How does a binder cover a helical surface where greasy side chains and tyrosine rings lie beside a cluster of glutamates? Burying the first two is generally favorable, but every carboxylate stripped of water needs a new partner. That is the problem posed by our target, an RNA polymerase sigma-70 region 4 domain-containing protein from Bacillota.

Here is the target: MKTFSMIREDLKNIRYYYSRQKEMTNSARIVGESTILKTIEAYNAAICQASPKLYELYVCMYVENKTQEAAAEEFGYAREHITRLNKQLLRFLQNHLTA

And here is the nanobody we start from: EVQLVESGGGLVQPGGSLTLSCAASGFTSPPILMAWYRQAPGKKRELVAGIFSDGSTDYADSVKGRFTISRDNAKNSVYLQMNSLRAEDTAVYYCAAHARGDEIPKLIRRYWGQGTLVTVSS

A model of the two together, with the target as the first chain:
């Protein structure tokens, strides 16, 4: 079972991969590409079982690399509400990722 | 080659109804999630409703009980039935679809339509 800290680190790496896809593909062929791609595959499979709202949050923040402030505007929520929604996402992922 | 085409927007009086449609084409496999967003004048785009291919749905609190999202998987189409419309529902409504890429890593991508204008005015 992954801790919240481990899940946050995975999400950070996933966000980085999406933002730097071209550059990472060239570099990652040498080191670690299969590890990050396995991680992305697992998270994408898990997120397809979430509510549409959690799915959209995942895409907004980690695939499209928007800030929590930008996500708050996109969802029509206060920044604090996005923080709570993101914690719900972490709990969902913890319960649906098999370590 | 992926295309999302919205239709059904127009001018309607408060309390009225409209049905928005979004036809999706060019996808190799059916989209995982389809959603409606809206952008009111002077505001940022916000999520209105979403529906997975298995039919599970979610709605923004501001539209619950008034709007219904539905999906025709055979036609790769999504619909938004909007009832009891209010002035604050005035916005450009955008269809979105989520699918995995074809080749290299099967990464999630979100695709957008061009939008359809809904004006609720007395």
């Amino acid at each position: 079972m992954k801790t919240f800290s481990m899940i946050r680190e995975d999400l950070k790496n996933i966000r980085y991969y999406y933002s730097r896809q071209k550059e990472m593909t060239n570099s990652a062929r040498i080191v670690g590409e299969s590890t990050i791609l396995k991680t992305i595959e697992a998270y994408n499979a898990a997120i397809c079982q979430a509510s549409p709202k959690l799915y959209e949050l995942y895409v907004c923040m980690y695939v499209e690399n928007k800030t929590q402030e930008a996500a708050a505007e996109e969802f029509g929520y206060a920044r604090e509400h996005i923080t709570r929604l993101n914690k719900q996402l972490l709990r969902f992922l913890q319960n649906h990722l098999t370590a | 080659e992926v295309q999302l085409v919205e239709s059904g927007g127009g001018l309607v009086q408060p309390g009225g109804s409209l049905t928005l449609s979004c036809a999706a084409s060019g996808f190799t496999s059916p989209p995982i999630l389809m959603a409606w967003y809206r952008q009111a004048p002077g505001k940022k785009r916000e999520l209105v409703a979403g529906i997975f291919s298995d039919g599970s749905t979610d709605y923004a609190d501001s539209v619950k009980g008034r709007f219904t999202i539905s999906r025709d998987n055979a036609k790769n189409s999504v619909y938004l039935q909007m009832n009891s419309l209010r002035a604050e529902d005035t916005a450009v409504y955008y269809c979105a679809a989520h699918a995995r890429g074809d080749e290299i890593p099967k990464l999630i991508r979100r695709y957008w339509g061009q939008g359809t204008l809904v004006t609720v005015s007395s």

Every structure and binding effect we discuss is a model's prediction, with no experiment behind it. Residues are numbered sequentially along each chain, without an antibody numbering scheme. Each round makes its swaps on the best design so far, the baseline, and is compared with it.

## Round 1: Positions 33, 59 and 110

We swap Leu33 to Ile, Tyr59 to Lys and Arg110 to Asn, and predicted affinity falls sharply. In the baseline, Leu33 of CDR1 rests against the target's Pro52, Tyr55 and Glu56, and the backbone of Tyr59 in CDR2 hydrogen-bonds to target Lys53. Arg110 of CDR3 forms salt bridges with target Glu56, Glu64 and Glu74. Losing that charge may contribute, but the variant cannot be placed reliably, and we cannot separate the swaps.

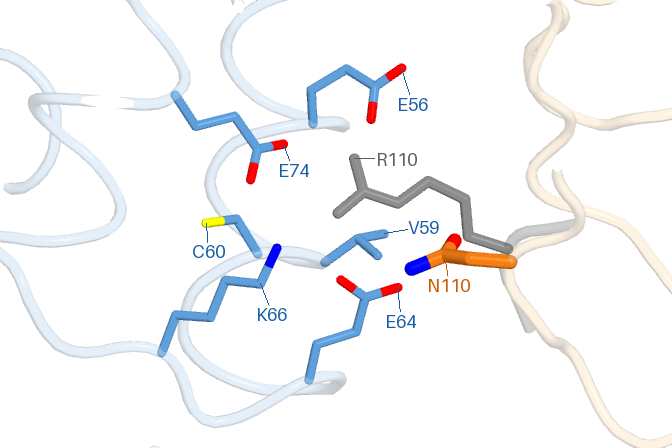
Arg110 to Asn, overlaid on the baseline pose, with the old side chain gray, the new one orange and target residues, including Glu56, Glu64 and Glu74, blue. These views use one predicted model apiece and draw its polar contacts as dashes; the text counts only contacts that most of the models share.

## Round 2: Positions 32 and 59

With Ile32 to Tyr and Tyr59 to Pro, predicted binding is weaker. Tyrosine in CDR1 touches target Cys48 as isoleucine did, and proline keeps the backbone hydrogen bond to target Lys53. The binder's Asp58 trades its bond to that lysine's backbone for a salt bridge. These small shifts leave the loss unexplained.

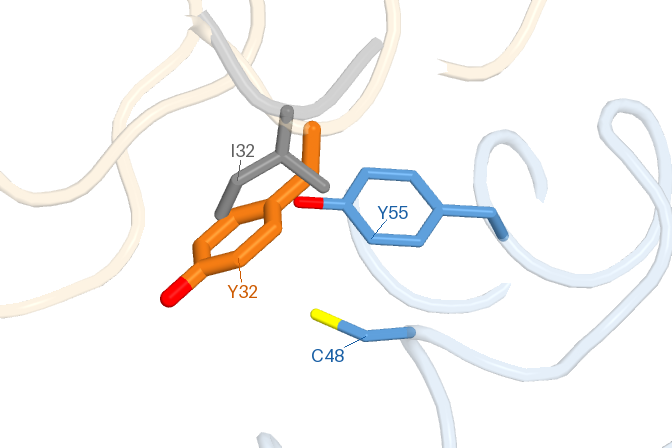
Ile32 to Tyr, beside target Cys48 and Tyr55.

## Round 3: Positions 56 and 110

Ser56 to Tyr with Arg110 to Tyr is strongly disfavored by the calculation. Ser56, in CDR2, only grazes target Pro52, whereas Arg110 faces the glutamates. A bulky neutral ring might fit poorly at either place, but we have no dependable structure to check.

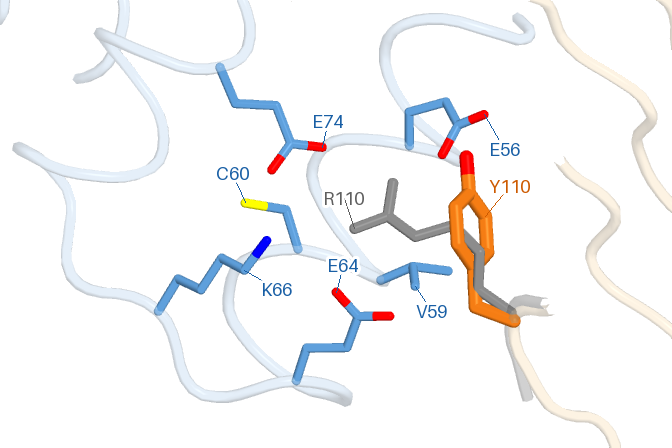
Arg110 to Tyr, overlaid on the baseline pose near target Glu56, Glu64 and Glu74.

## Round 4: Positions 33, 58 and 107

Swapping Leu33 to Ile, Asp58 to Trp and Leu107 to Met is predicted to impair binding severely. In the baseline, Leu33 and CDR2's Asp58 both touch target Pro52, while CDR3's Leu107 nestles among target Tyr17, Tyr18, Gln21 and Ile40. Reshaping all three may spoil the fit, though the variant's placement is too uncertain to show how.

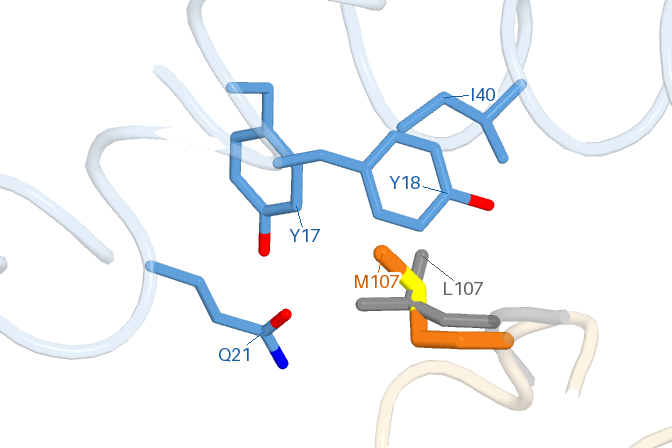
Leu107 to Met, among target Tyr17, Tyr18, Gln21 and Ile40.

## Round 5: Position 56

Now we swap Ser56 to Arg alone, and predicted affinity rises. Where serine hardly reached the target, arginine lies along its Gln49 and hydrogen-bonds to the backbone of its Cys48, Gln49 and Ala50. Carbonyls at a helix end often lack partners, so a long, positive donor probably suits this spot. Although the binder's Ile108 loses its backbone bond to target Tyr18, this becomes our baseline.

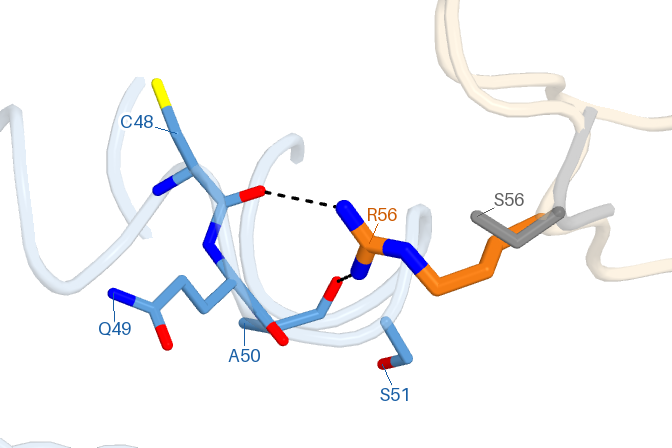
Ser56 to Arg, with target Cys48, Gln49, Ala50 and Ser51.

## Round 6: Positions 52 and 110

Phe52 to Ser with Arg110 to Ser leaves predicted binding about the same. CDR2 gives up a ring that covered target Cys48, Ala50, Ser51, Pro52 and Tyr55, and the salt bridges at 110 give way to a hydrogen bond with target Glu64. The binder's Ile108 regains its bond to target Tyr18, but the contacts do not really explain why such losses are tolerated. We keep the baseline.

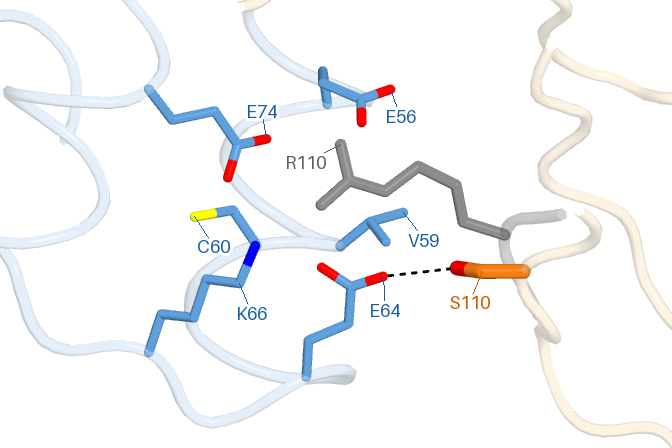
Arg110 to Ser, near target Glu56, Glu64 and Glu74.

## Round 7: Positions 100 and 108

After two CDR3 swaps, Arg100 to Phe and Ile108 to Leu, predicted affinity hardly moves. Phenylalanine leans on target Asn44, which arginine only brushed. Leucine keeps isoleucine's contact with that asparagine, reaches target Tyr58 and Val63, and bonds through its backbone to target Tyr18. The added contacts bring no clear advantage, and this variant is set aside.

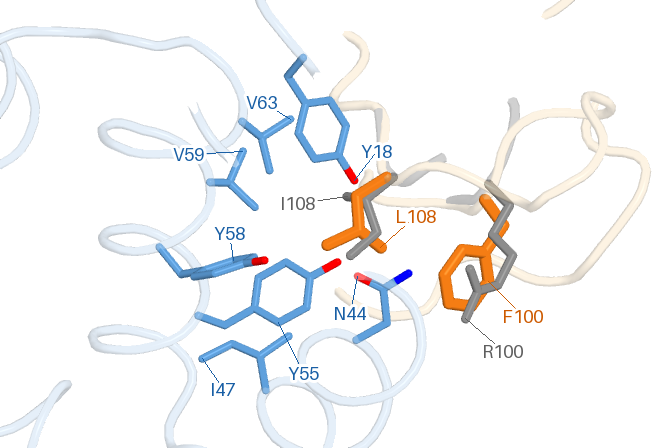
Ile108 to Leu and Arg100 to Phe, with target Tyr18, Asn44, Tyr58 and Val63.

## Round 8: Positions 31, 57 and 108

Together, Pro31 to Ile, Thr57 to Leu and Ile108 to Leu are predicted to improve binding. Leu108 again restores the backbone bond to target Tyr18. Before and after, position 31 in CDR1 has no lasting target contact, and position 57 in CDR2 only skims target Pro52. Framework Leu47 gains contact with target Lys53 as the binder's Tyr59 loses its bond there. Loop shape may play a part, but no single swap can take credit. All three carry forward.

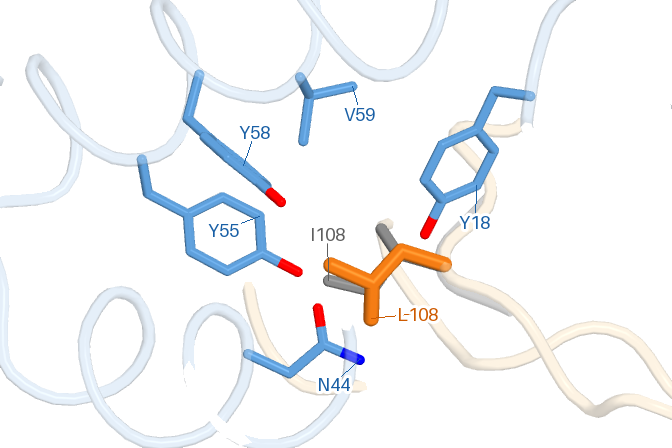
Ile108 to Leu, near target Tyr18, Asn44 and Tyr55.

## Round 9: Positions 56 and 57

When we swap Arg56 to Val and Leu57 to Ile, predicted binding is weaker. Valine's side chain cannot donate hydrogen bonds, and those to the target backbone from Cys48 to Ala50 disappear. Position 57 stays at the fringe. The lost bonds are a plausible cause, though isoleucine may share the blame.

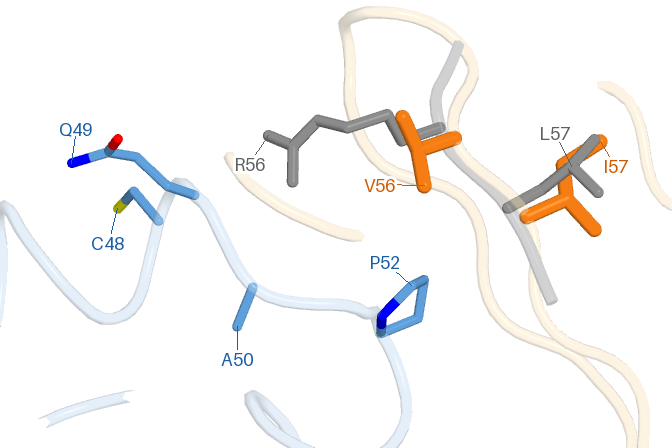
Arg56 to Val and Leu57 to Ile, with target Cys48, Gln49, Ala50 and Pro52.

## Round 10: Positions 56 and 100

Arg56 to Gly with Arg100 to Phe is disfavored by the calculation. Glycine forfeits the same bonds to the target backbone. Arg100, which in this baseline forms a salt bridge with target Glu41, gives way to a ring against target Asn44. Either loss could matter, but the result fits a useful role for Arg56.

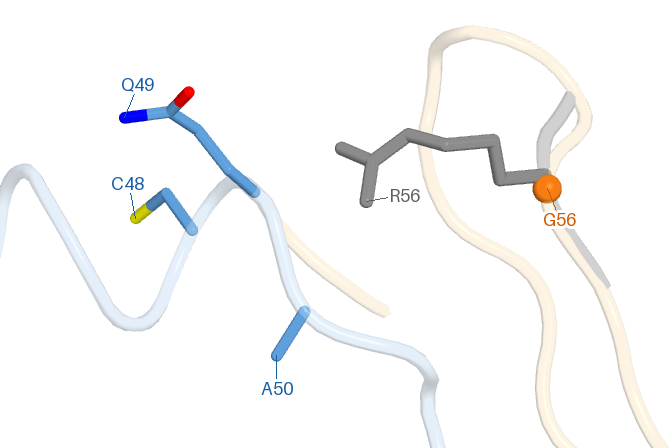
Arg56 to Gly, beside target Cys48, Gln49 and Ala50.

## Round 11: Positions 54 and 104

Asp54 to Gly with Ile104 to Asn is favored by the calculation. Position 54, in CDR2, has no persistent target contact either way, and position 104, in CDR3, goes from none to a light touch on target Tyr17 and Leu37. In the framework, Lys44 gains contact with target Gly76 and a bond to target Tyr77's backbone, and Arg45 pairs backbones with target Glu73, while Leu47 and Arg56 each shed a hydrogen bond. The benefit therefore looks indirect. Both swaps join the baseline.

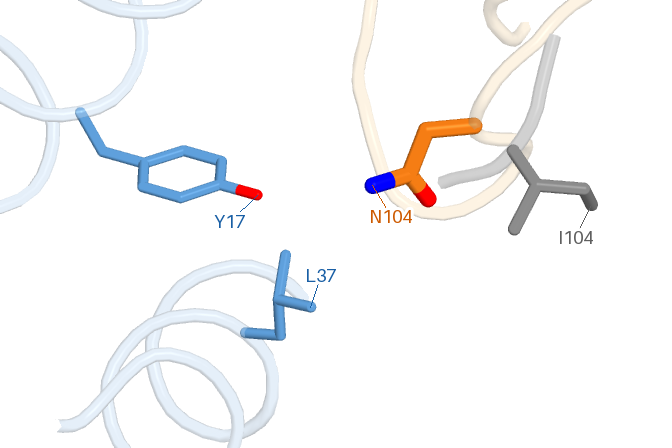
Ile104 to Asn, with target Tyr17 and Leu37.

## Round 12: Positions 57 and 108

We swap Leu57 to Ile and Leu108 to Met, and predicted affinity falls. Methionine keeps leucine's contacts with target Tyr18 and Asn44 and adds target Tyr55, while position 57 remains marginal. The binder's Lys44 loses its bond to target Tyr77, but nothing at the swapped sites accounts for the decline.

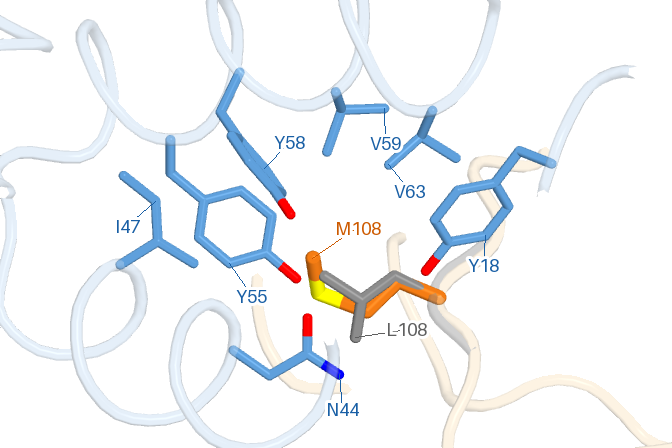
Leu108 to Met, among target Tyr18, Asn44 and Tyr55.

## Round 13: Position 52

Phe52 to Trp, by itself, makes little difference to predicted binding. The larger ring still covers target Cys48, Pro52 and Tyr55, and exchanges close contact with target Ala50 and Ser51 for a hydrogen bond to the alanine's backbone. Either aromatic seems acceptable here, and phenylalanine stays.

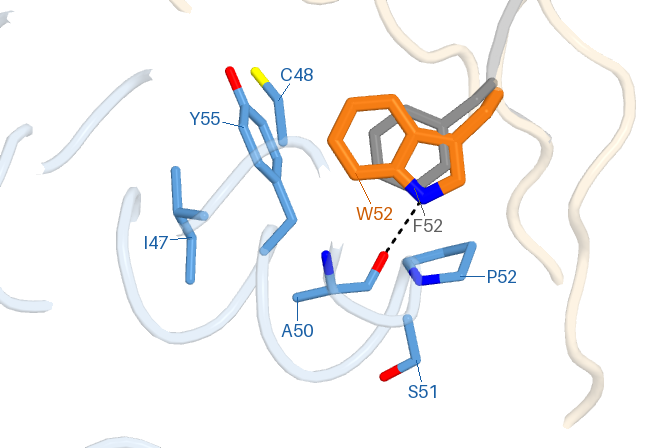
Phe52 to Trp, with target Cys48, Ala50, Pro52 and Tyr55.

## Round 14: Positions 33 and 52

Combine Leu33 to Phe with Phe52 to Trp, and predicted binding is much weaker. Leucine touched target Pro52, Tyr55 and Glu56; phenylalanine keeps only Tyr55. Trp52 also loses target Pro52, and framework Tyr37 lets go of target Glu74. Since tryptophan alone was tolerated, suspicion falls on Phe33, either by itself or through crowding between the two enlarged side chains.

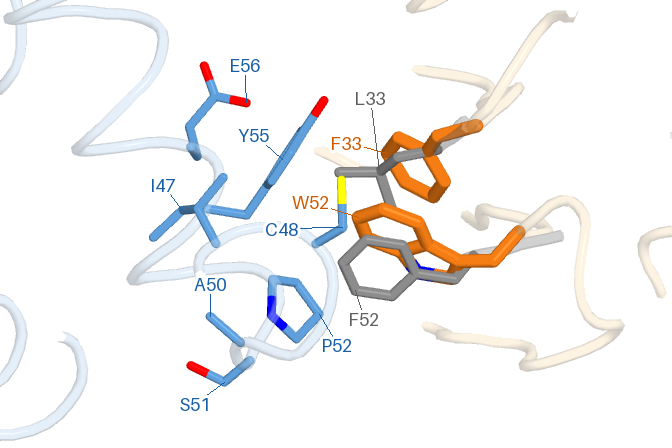
Leu33 to Phe and Phe52 to Trp, near target Cys48, Pro52, Tyr55 and Glu56.

## Round 15: Position 110

Arg110 to Asn, now on its own, is predicted to impair binding. Asparagine still touches target Val59 and Glu64 and hydrogen-bonds to the latter, but the salt bridges vanish, as do the bonds from the binder's Tyr37 to target Glu74 and from its Lys44 to target Tyr77. Positive charge probably helps among these glutamates. Yet serine was tolerated alongside another swap in round 6, so charge cannot be the whole explanation.

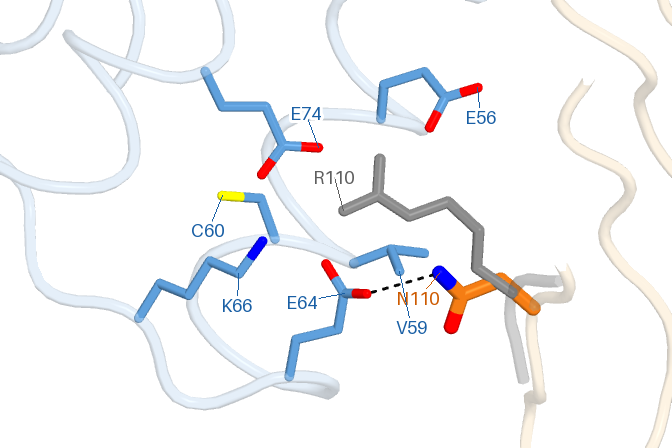
Arg110 to Asn, with target Glu56, Val59, Glu64 and Glu74.

## Round 16: Positions 32 and 107

With Ile32 to Trp and Leu107 to Ser, predicted affinity falls steeply. Position 32 shifts from target Tyr55 to Cys48. Serine retains only target Tyr18 from leucine's pocket, and the framework contacts gained in round 11 are lost. A small polar residue probably leaves that pocket underfilled, though the bulky tryptophan may also contribute.

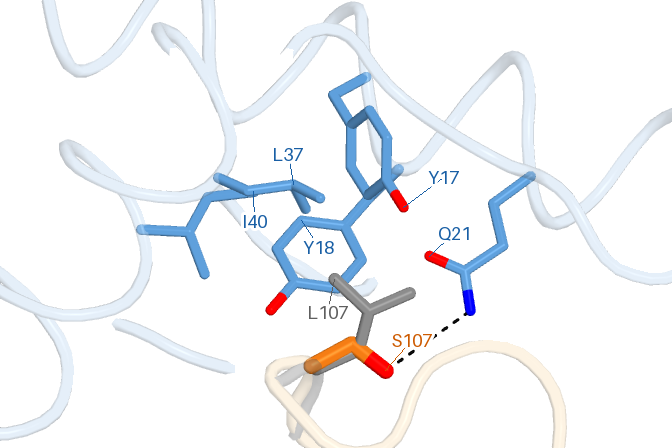
Leu107 to Ser, among target Tyr17, Tyr18, Gln21 and Ile40.

## Round 17: Positions 98 and 107

His98 to Glu with Leu107 to Ile is heavily disfavored by the calculation. In the baseline, CDR3's His98 lies against target Tyr55 and Val59 and hydrogen-bonds to target Glu56. Glutamate could repel that carboxylate, and isoleucine's earlier branch may suit leucine's pocket poorly. Both ideas are inferences, since no trustworthy arrangement of this complex emerges.

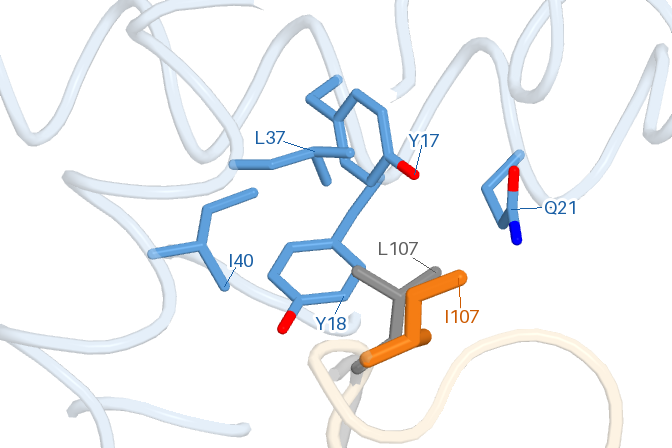
Leu107 to Ile, near target Tyr17, Tyr18, Gln21 and Ile40.

## What this target wants

The best design overall is the baseline from round 11: EVQLVESGGGLVQPGGSLTLSCAASGFTSPIILMAWYRQAPGKKRELVAGIFSGGRLDYADSVKGRFTISRDNAKNSVYLQMNSLRAEDTAVYYCAAHARGDENPKLLRRYWGQGTLVTVSS

It carries Pro31 to Ile, Asp54 to Gly, Ser56 to Arg, Thr57 to Leu, Ile104 to Asn and Ile108 to Leu. Its predicted binding is far stronger than the start's, and its interface is modelled with confidence.

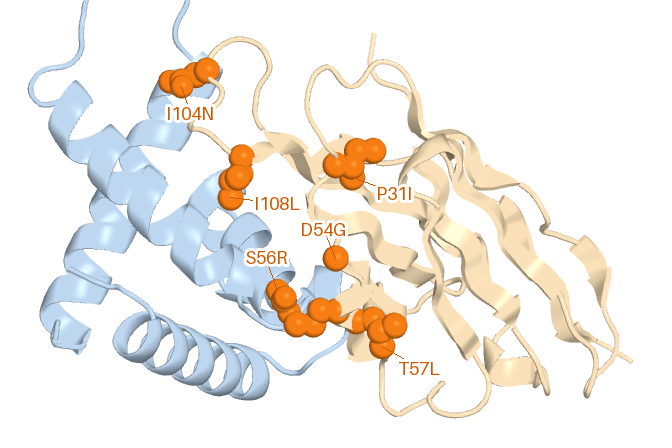
The whole final complex, with the target pale blue, the binder pale orange and side chains that differ from the start as orange spheres.

The predictions favor a binder that gives the target's oxygen atoms partners. The clearest case is a long donor, Arg56, reaching the target backbone at Cys48 and Ala50. The binder's Tyr37, His98 and Arg110 meet the glutamate cluster, with arginine preferred over asparagine at 110, while framework Lys44 and Arg45 hold the target backbone nearby.

For the greasy patches, the predictions favor keeping leucine at binder positions 33, 107 and 108, although that evidence comes from combined swaps. Position 52 is more forgiving, accepting either phenylalanine or tryptophan and, in one pairing, serine.

With the same caution about combined swaps, they argue against short side chains at 56, an acid at 98, a small polar residue at 107, and large rings at both 33 and 52. What they favor is snug nonpolar contact, with hydrogen-bond donors placed where the target offers carbonyls and carboxylates.